Scientist: Our nanobody covers a strand, a loop and the neighbouring helix on its target, a molybdopterin synthase sulfur carrier subunit from the Bacteroidota/Chlorobiota group. Numbering runs sequentially along each chain, with no antibody scheme.

Target: MKITLRLFSVARDLAGFREQTMEIPAGSRAANILEILQDRNPKFAEWQHAVRIAVNQEYVSNDHPLHDGDDVAVIPPVSGG

Starting binder: DVQLVESGGGLVQPGGSLRLSCAASGDIFSIYAMGWYRQAPGKQRELVATIYKRGSINYADSVKGRFTISRDNAKNTVYLQMNSLRPEDTAVYYCNAFLDVSPLYLKIYWGQGTLVTVSS

Predicted complex (target, then binder):
């Protein structure tokens, strides 16, 4: 399934991109995005409890299911810069 | 490039079991997830199970409790143990791998498929 992934602040810096359309496994949840990012750059592990996930402009829990066409944002804490 | 080779398909009676294998070779270090999908005649390809590199697993509801996905990291091989098989499980089963090969490229590689026929 295809999603649009948007990364802000430190998340963008660690991942090396700001926005990307990506194919992920069907049935993926919000937490799986953090898992993929941690695999790309292990330093994401230091941030995984601090970042928040928004899907279609609404904050969601880590177990929130993703669907084809979702707009997913990874948002670090505003003061954690 | 990555190559995926499925094996283990065949003909089995309802209630039987099969174990599918998918061996990955090539530039496999960028694989972040592998999975099994299936396609019955006249249907769209559907998820069966996914296993992520870090250990998370997702199953389709239709197979939960009957199928188990597992991975042998030493062999770069993913398995699908299929128990309590039903005629509706008849399909070509495809292995796939999701790769993060560059900052701008995410790729999916597919195997050629292995046929599973469940027939009374």

What sits where?

Colleague: The binder's CDR2 lies along the target's helix, from N32 to D39, and reaches the loop around P25. CDR3 covers the target's strand at M22 to I24 and pairs D100 with target R40. CDR1 spans strand and helix, while framework Y37 and L47 meet target A26. All structures and outcomes here are computed, with none measured by experiment.

Scientist: Binder K53 forms a salt bridge with target D39, R54 lies against target E35 and hydrogen-bonds to Q38, and L106 rests on target M22. What happens to predicted binding with K53H+R54N+L106V?

Colleague: It gets much weaker, and no reliable pose emerges. Removing two positive charges beside an acidic helix could explain that, as could shortening the leucine. The starting design remains the running best.

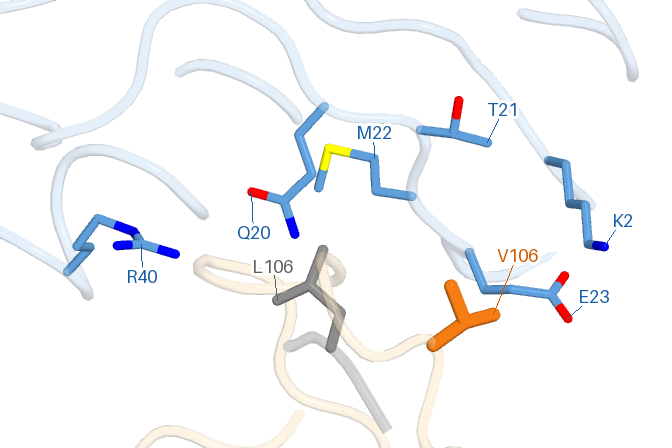
L106V overlaid on the earlier pose near target M22 and E23, with the old side chain gray, the new one orange and target residues blue. Dashes in these pictures mark polar contacts in a single prediction; a bond that most other predictions lack is treated as absent in the text.

Scientist: Binder Y52 contacts target P25, N32, E35 and I36 and hydrogen-bonds to S28, while S56 hydrogen-bonds to target E35. Which way does predicted affinity move with Y52N+S56R?

Colleague: Sharply downward, leaving the binder's placement uncertain. Asparagine probably cannot cover the ring's broad footprint, and arginine may be too bulky despite its complementary charge.

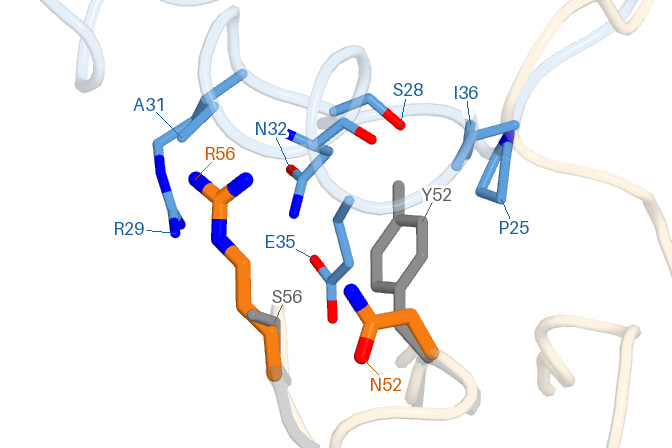
Y52N+S56R overlaid on the earlier pose, with target P25, S28, N32, E35 and I36.

Scientist: Binder Y32 leans on target I36 and hydrogen-bonds to the E23 backbone, whereas Y105 only grazes target Q20. Does Y32V+Y105R enhance predicted binding?

Colleague: Yes, and it becomes the running best. V32 just brushes target D39, R105 still only grazes Q20, and the binder's K53 salt bridge disappears. However, binder L104 now meets target F17 and R40, and L106 reaches I24. Perhaps CDR3 settles more closely, though either change could be responsible.

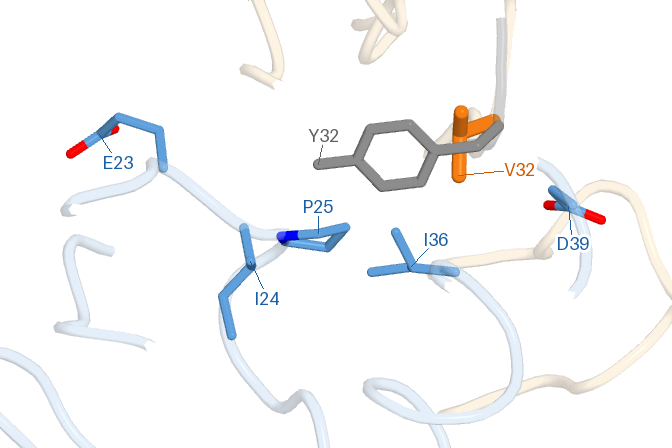
Y32V with target E23, I24, P25, I36 and D39.

Scientist: Binder Y52 keeps its contacts across the target's loop and helix, and K53 still touches target D39. Does Y52G+K53N make the modelled association less stable?

Colleague: Yes, far less, with no dependable pose. Glycine presumably leaves a gap where the ring sat, and asparagine offers the acidic helix no charge.

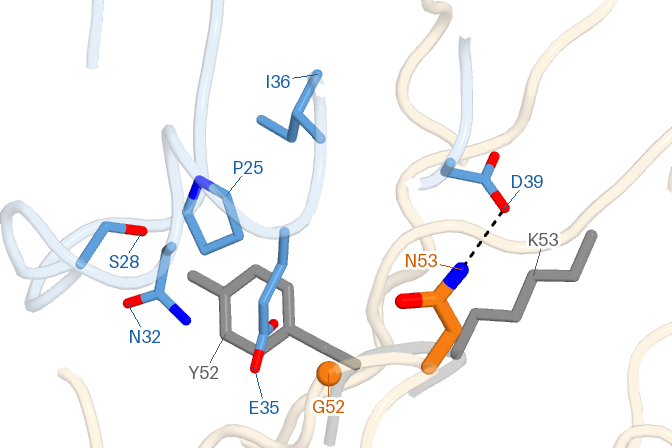
Y52G+K53N with target P25, N32, E35, I36 and D39.

Scientist: Binder S56 hydrogen-bonds to target E35 through both backbone and side chain, and V101 skims target R40. Suppose I say S56K+V101G would impair predicted recognition. True?

Colleague: True, and severely; the binder finds no convincing position. Lysine may crowd that close approach to the helix, while glycine could loosen CDR3.

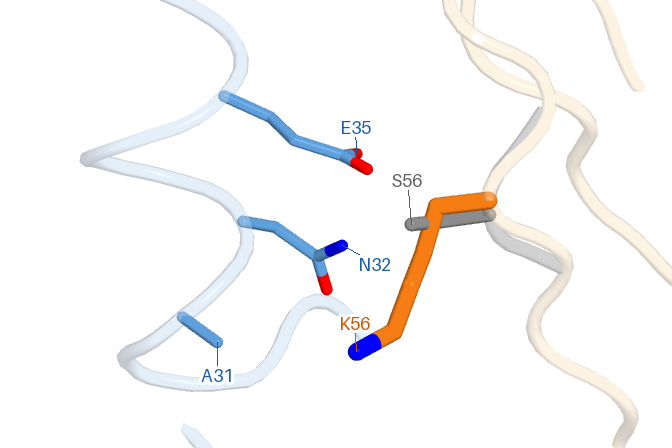
S56K beside target A31, N32 and E35.

Scientist: Binder V32 brushes target D39, S56 holds target E35, and L106 lies across target M22, E23 and I24. Does V32I+S56T+L106F cost us any predicted binding?

Colleague: Yes, a great deal, and the pose is unreliable. Each change keeps the residue's general character but adds bulk, so crowding is plausible, though I cannot say where.

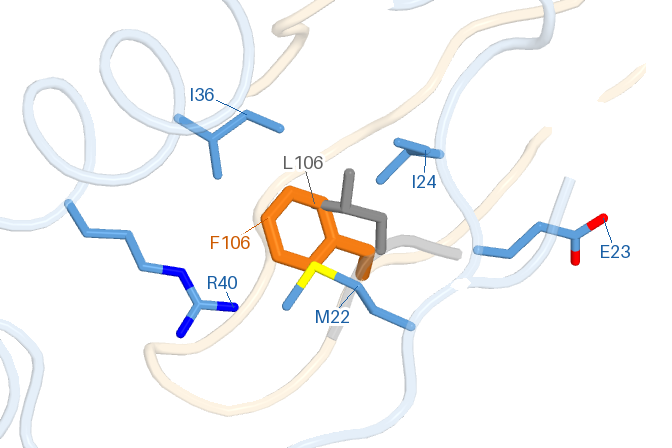
L106F with target M22, E23, I24, I36 and R40.

Scientist: Binder F98 covers target E23, I24 and P25, while P103 makes only glancing contact with target Q20 and R40. What happens to predicted binding if we go with F98Y+P103K?

Colleague: It improves greatly, making this the running best. Y98 covers the same residues, while K103 rests on target F17 and makes a backbone hydrogen bond to Q20. Binder L104 gains target I36 and the K53 salt bridge returns, although L106 loses I24. Replacing proline frees a backbone NH and may let CDR3 fit better, but the tyrosine could contribute too.

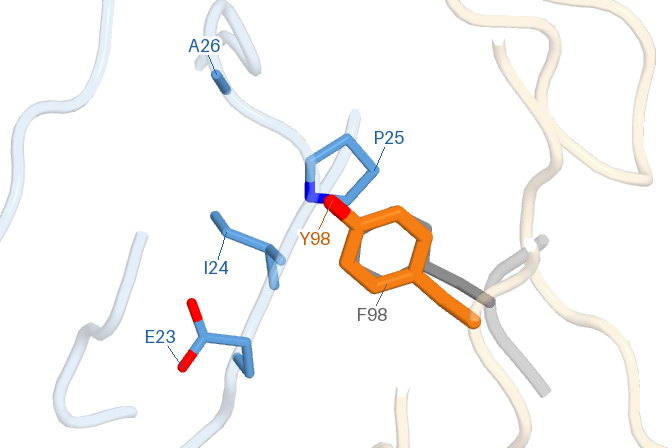
F98Y with target E23, I24, P25 and A26.

Scientist: Binder K53 pairs with target D39, and N58 hydrogen-bonds to target N32 and the G27 backbone. Where does predicted affinity go with K53Y+N58Q?

Colleague: Steeply down. Q58 keeps those bonds and adds one to the target's S28 backbone. Y53 still touches D39 but cannot form a salt bridge. Elsewhere, binder L104 gains target L37 and L106 loses E23. The missing charge pair may outweigh the additions.

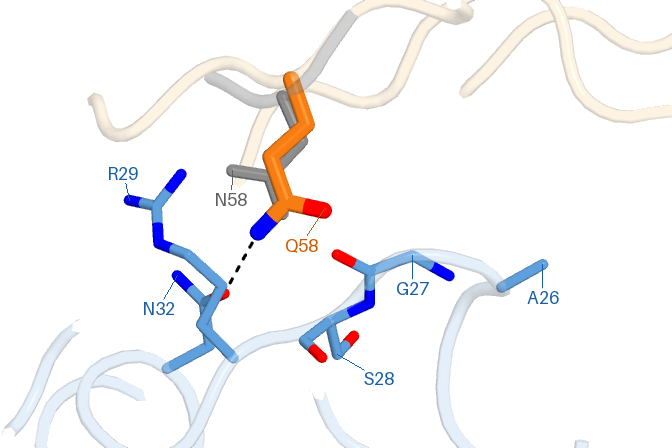
N58Q with target G27, S28, R29 and N32.

Scientist: Binder R54 stretches over target E35, Q38 and D39, G55 is at the edge of E35, and L106 touches target M22 and E23. Is modelled binding enhanced by R54N+G55N+L106Y?

Colleague: No, greatly diminished. N54 reaches only E35, N55 has no consistent contact, and Y106 meets M22 and I36. Binder V32 and Y52 both lose target I36, and Y52 also loses E35, suggesting a looser hold on the helix.

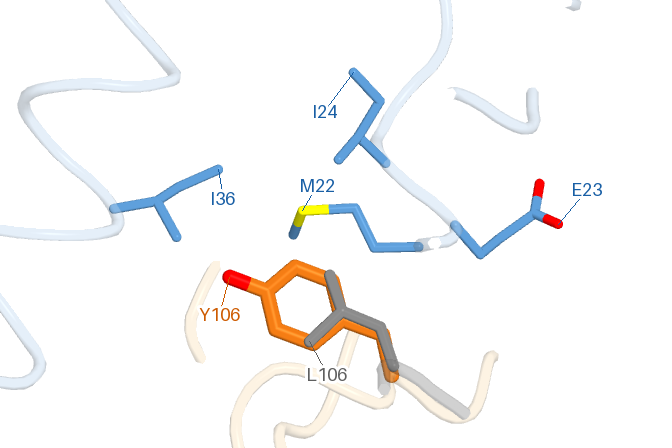
L106Y with target M22, E23, I24 and I36.

Scientist: In the running best, V32 sits on target I36, R54 spans the same three helix residues, and R105 grazes target Q20 and T21. Does V32L+R54I+R105Y destabilize the predicted complex?

Colleague: Yes, considerably. L32 hardly reaches I36 or D39, I54 keeps E35 and Q38 but loses D39, and Y105 only skims Q20. Binder Y52 also loses target E35, and L106 loses E23. A hydrophobic side chain probably suits that acidic patch less well than arginine, though it is one of three changes.

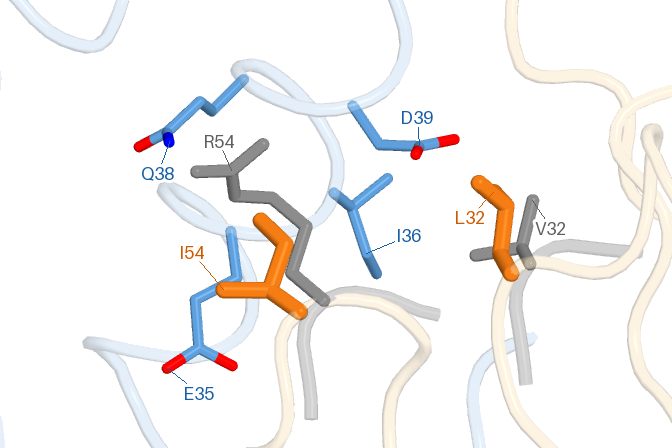
R54I+V32L with target E35, I36, Q38 and D39.

Scientist: Binder A33 is just within reach of target P25, Y52 bridges loop and helix with its hydrogen bond to target S28, and S56 bonds twice to target E35. A33V+Y52F+S56G would impair predicted recognition: true?

Colleague: Not true; it improves, and this becomes the running best. V33 now sits against P25. F52 keeps N32, E35 and I36 but gives up P25 and S28, and G56 retains the backbone bond to E35. Framework Y37 and L47 let go of target A26. Both hydroxyls are evidently dispensable in this combination, perhaps because valine supplies new nonpolar contact.

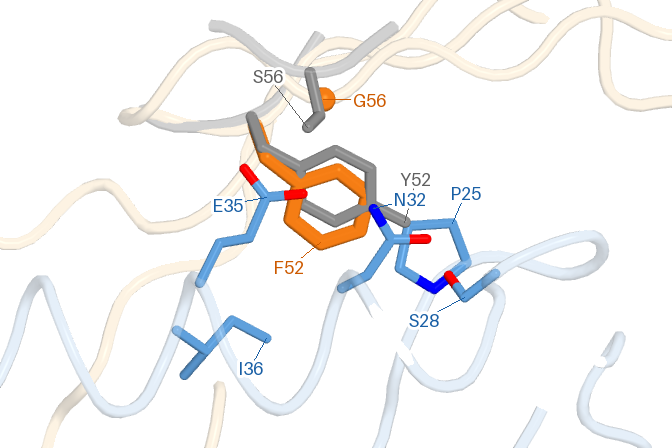
Y52F+S56G with target P25, S28, N32, E35 and I36.

Scientist: Binder F52 rests on target N32, E35 and I36, L106 on target M22, and I108 on target E23. Is there a predicted binding cost to F52L+L106H+I108T?

Colleague: Yes, a heavy one, with no trustworthy pose. Losing the flat ring and making two strand contacts more polar probably weakens both sides of the interface.

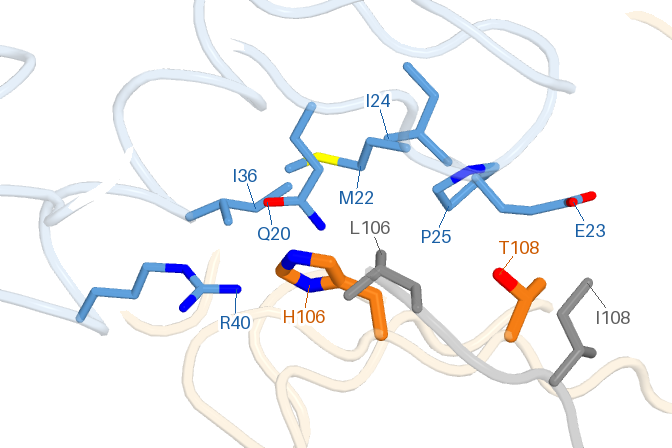
L106H+I108T with target M22, E23, I24 and I36.

Scientist: Binder V32 touches target I36, and L106 touches target M22. What does V32M+L106R do to predicted binding?

Colleague: It becomes much weaker. M32 keeps I36, but R106 finds no lasting partner. Binder K103 loses target F17 and its bond to Q20, and F52 loses E35. A charge facing methionine may unsettle CDR3, although M32 could share the blame.

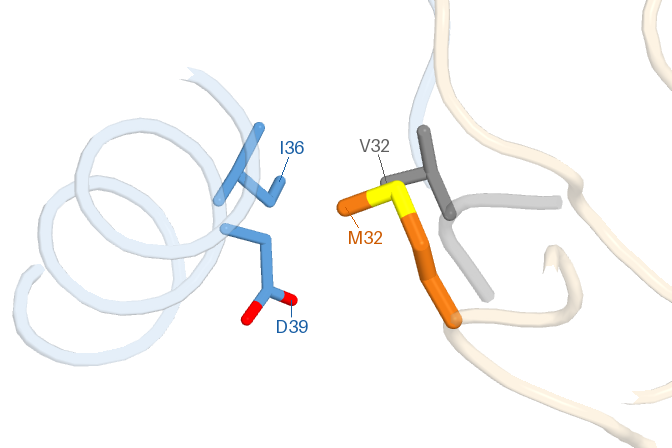
V32M with target I36 and D39.

Scientist: Binder F52 lies on the target's helix, and Y98 on target E23, I24 and P25. In which direction does F52H+Y98G move computed affinity?

Colleague: Far downward, without a credible pose. Histidine is smaller and more polar than phenylalanine, and glycine removes the other ring entirely, so much of the buried surface is probably lost.

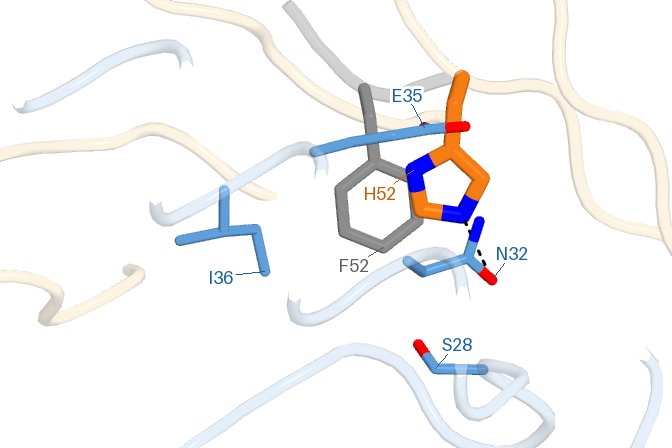
F52H with target S28, N32, E35 and I36.

Scientist: Besides F52 on the helix, binder N58 now hydrogen-bonds to target R29 and N32, and L104 nestles among target F17, M22, I36 and R40. Does F52G+N58Q+L104W enhance expected binding?

Colleague: No, it is strongly diminished, and the placement is doubtful. Tryptophan may overfill the leucine's space, but losing the ring at 52 could be enough by itself.

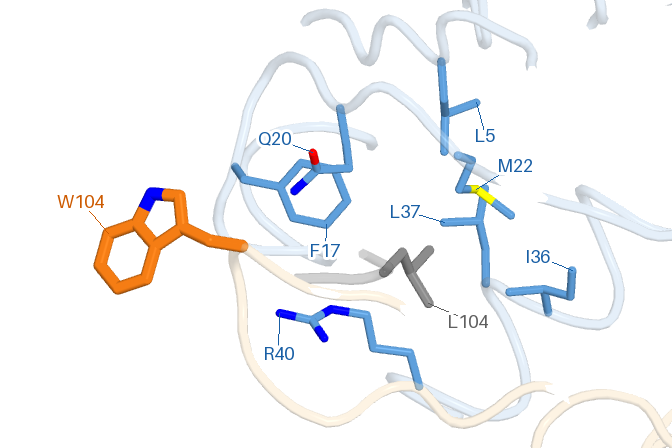
L104W overlaid on the earlier pose, with target F17, M22, I36 and R40.

Scientist: Binder K53 pairs with target D39, Y98 covers target E23 to P25, and K103 contacts target F17 and Q20. Does K53R+Y98P+K103L make the predicted association less stable?

Colleague: Yes, much less, and no pose is reliable. Arginine keeps the charge, so I suspect proline, which removes the aromatic ring and constrains the backbone, but the effects cannot be separated.

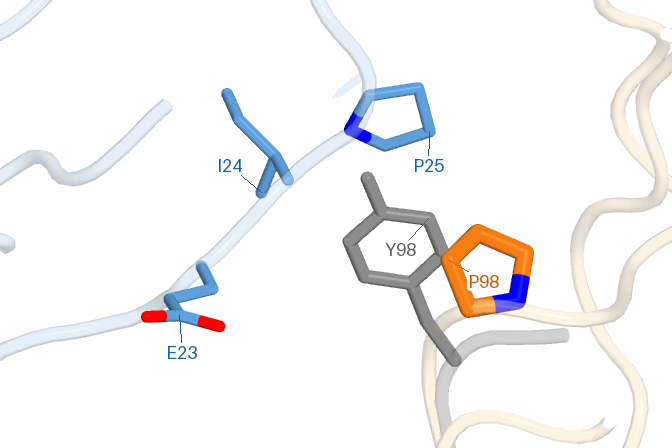
Y98P with target E23, I24 and P25.

Scientist: Which design comes out best overall, and what does this target want?

Colleague: The one carrying Y32V+A33V+Y52F+S56G+F98Y+P103K+Y105R. It has a confidently modelled interface and is predicted to bind far better than the start.

Final binder: DVQLVESGGGLVQPGGSLRLSCAASGDIFSIVVMGWYRQAPGKQRELVATIFKRGGINYADSVKGRFTISRDNAKNTVYLQMNSLRPEDTAVYYCNAYLDVSKLRLKIYWGQGTLVTVSS

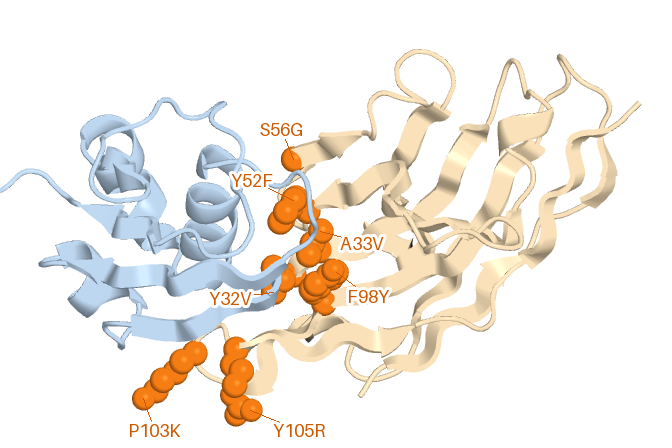
The final complex, with the target pale blue, the binder pale orange and side chains that differ from the start as orange spheres.

Colleague: The predictions favor two aromatic anchors on the binder: phenylalanine or tyrosine at 52 against the target's helix, and at 98 over target E23 to P25. Around them, they favor compact nonpolar side chains, with V32 on target I36, V33 on P25, L104 between F17, M22 and I36, L106 on M22 and I108 on E23.

They also favor matching charges, with binder K53 and R54 facing target D39 and E35, and binder D100 facing target R40. Binder position 56 seems to need a small residue that preserves its backbone bond to E35, N58 supplies hydrogen bonds to target R29 and N32, and lysine at 103 suits target F17 and Q20.

They argue against giving up either aromatic anchor, enlarging binder 56 or the valine at 32, removing the charges at 53 and 54, or replacing L106. Since every design combines changes, each of these single-position preferences remains an inference.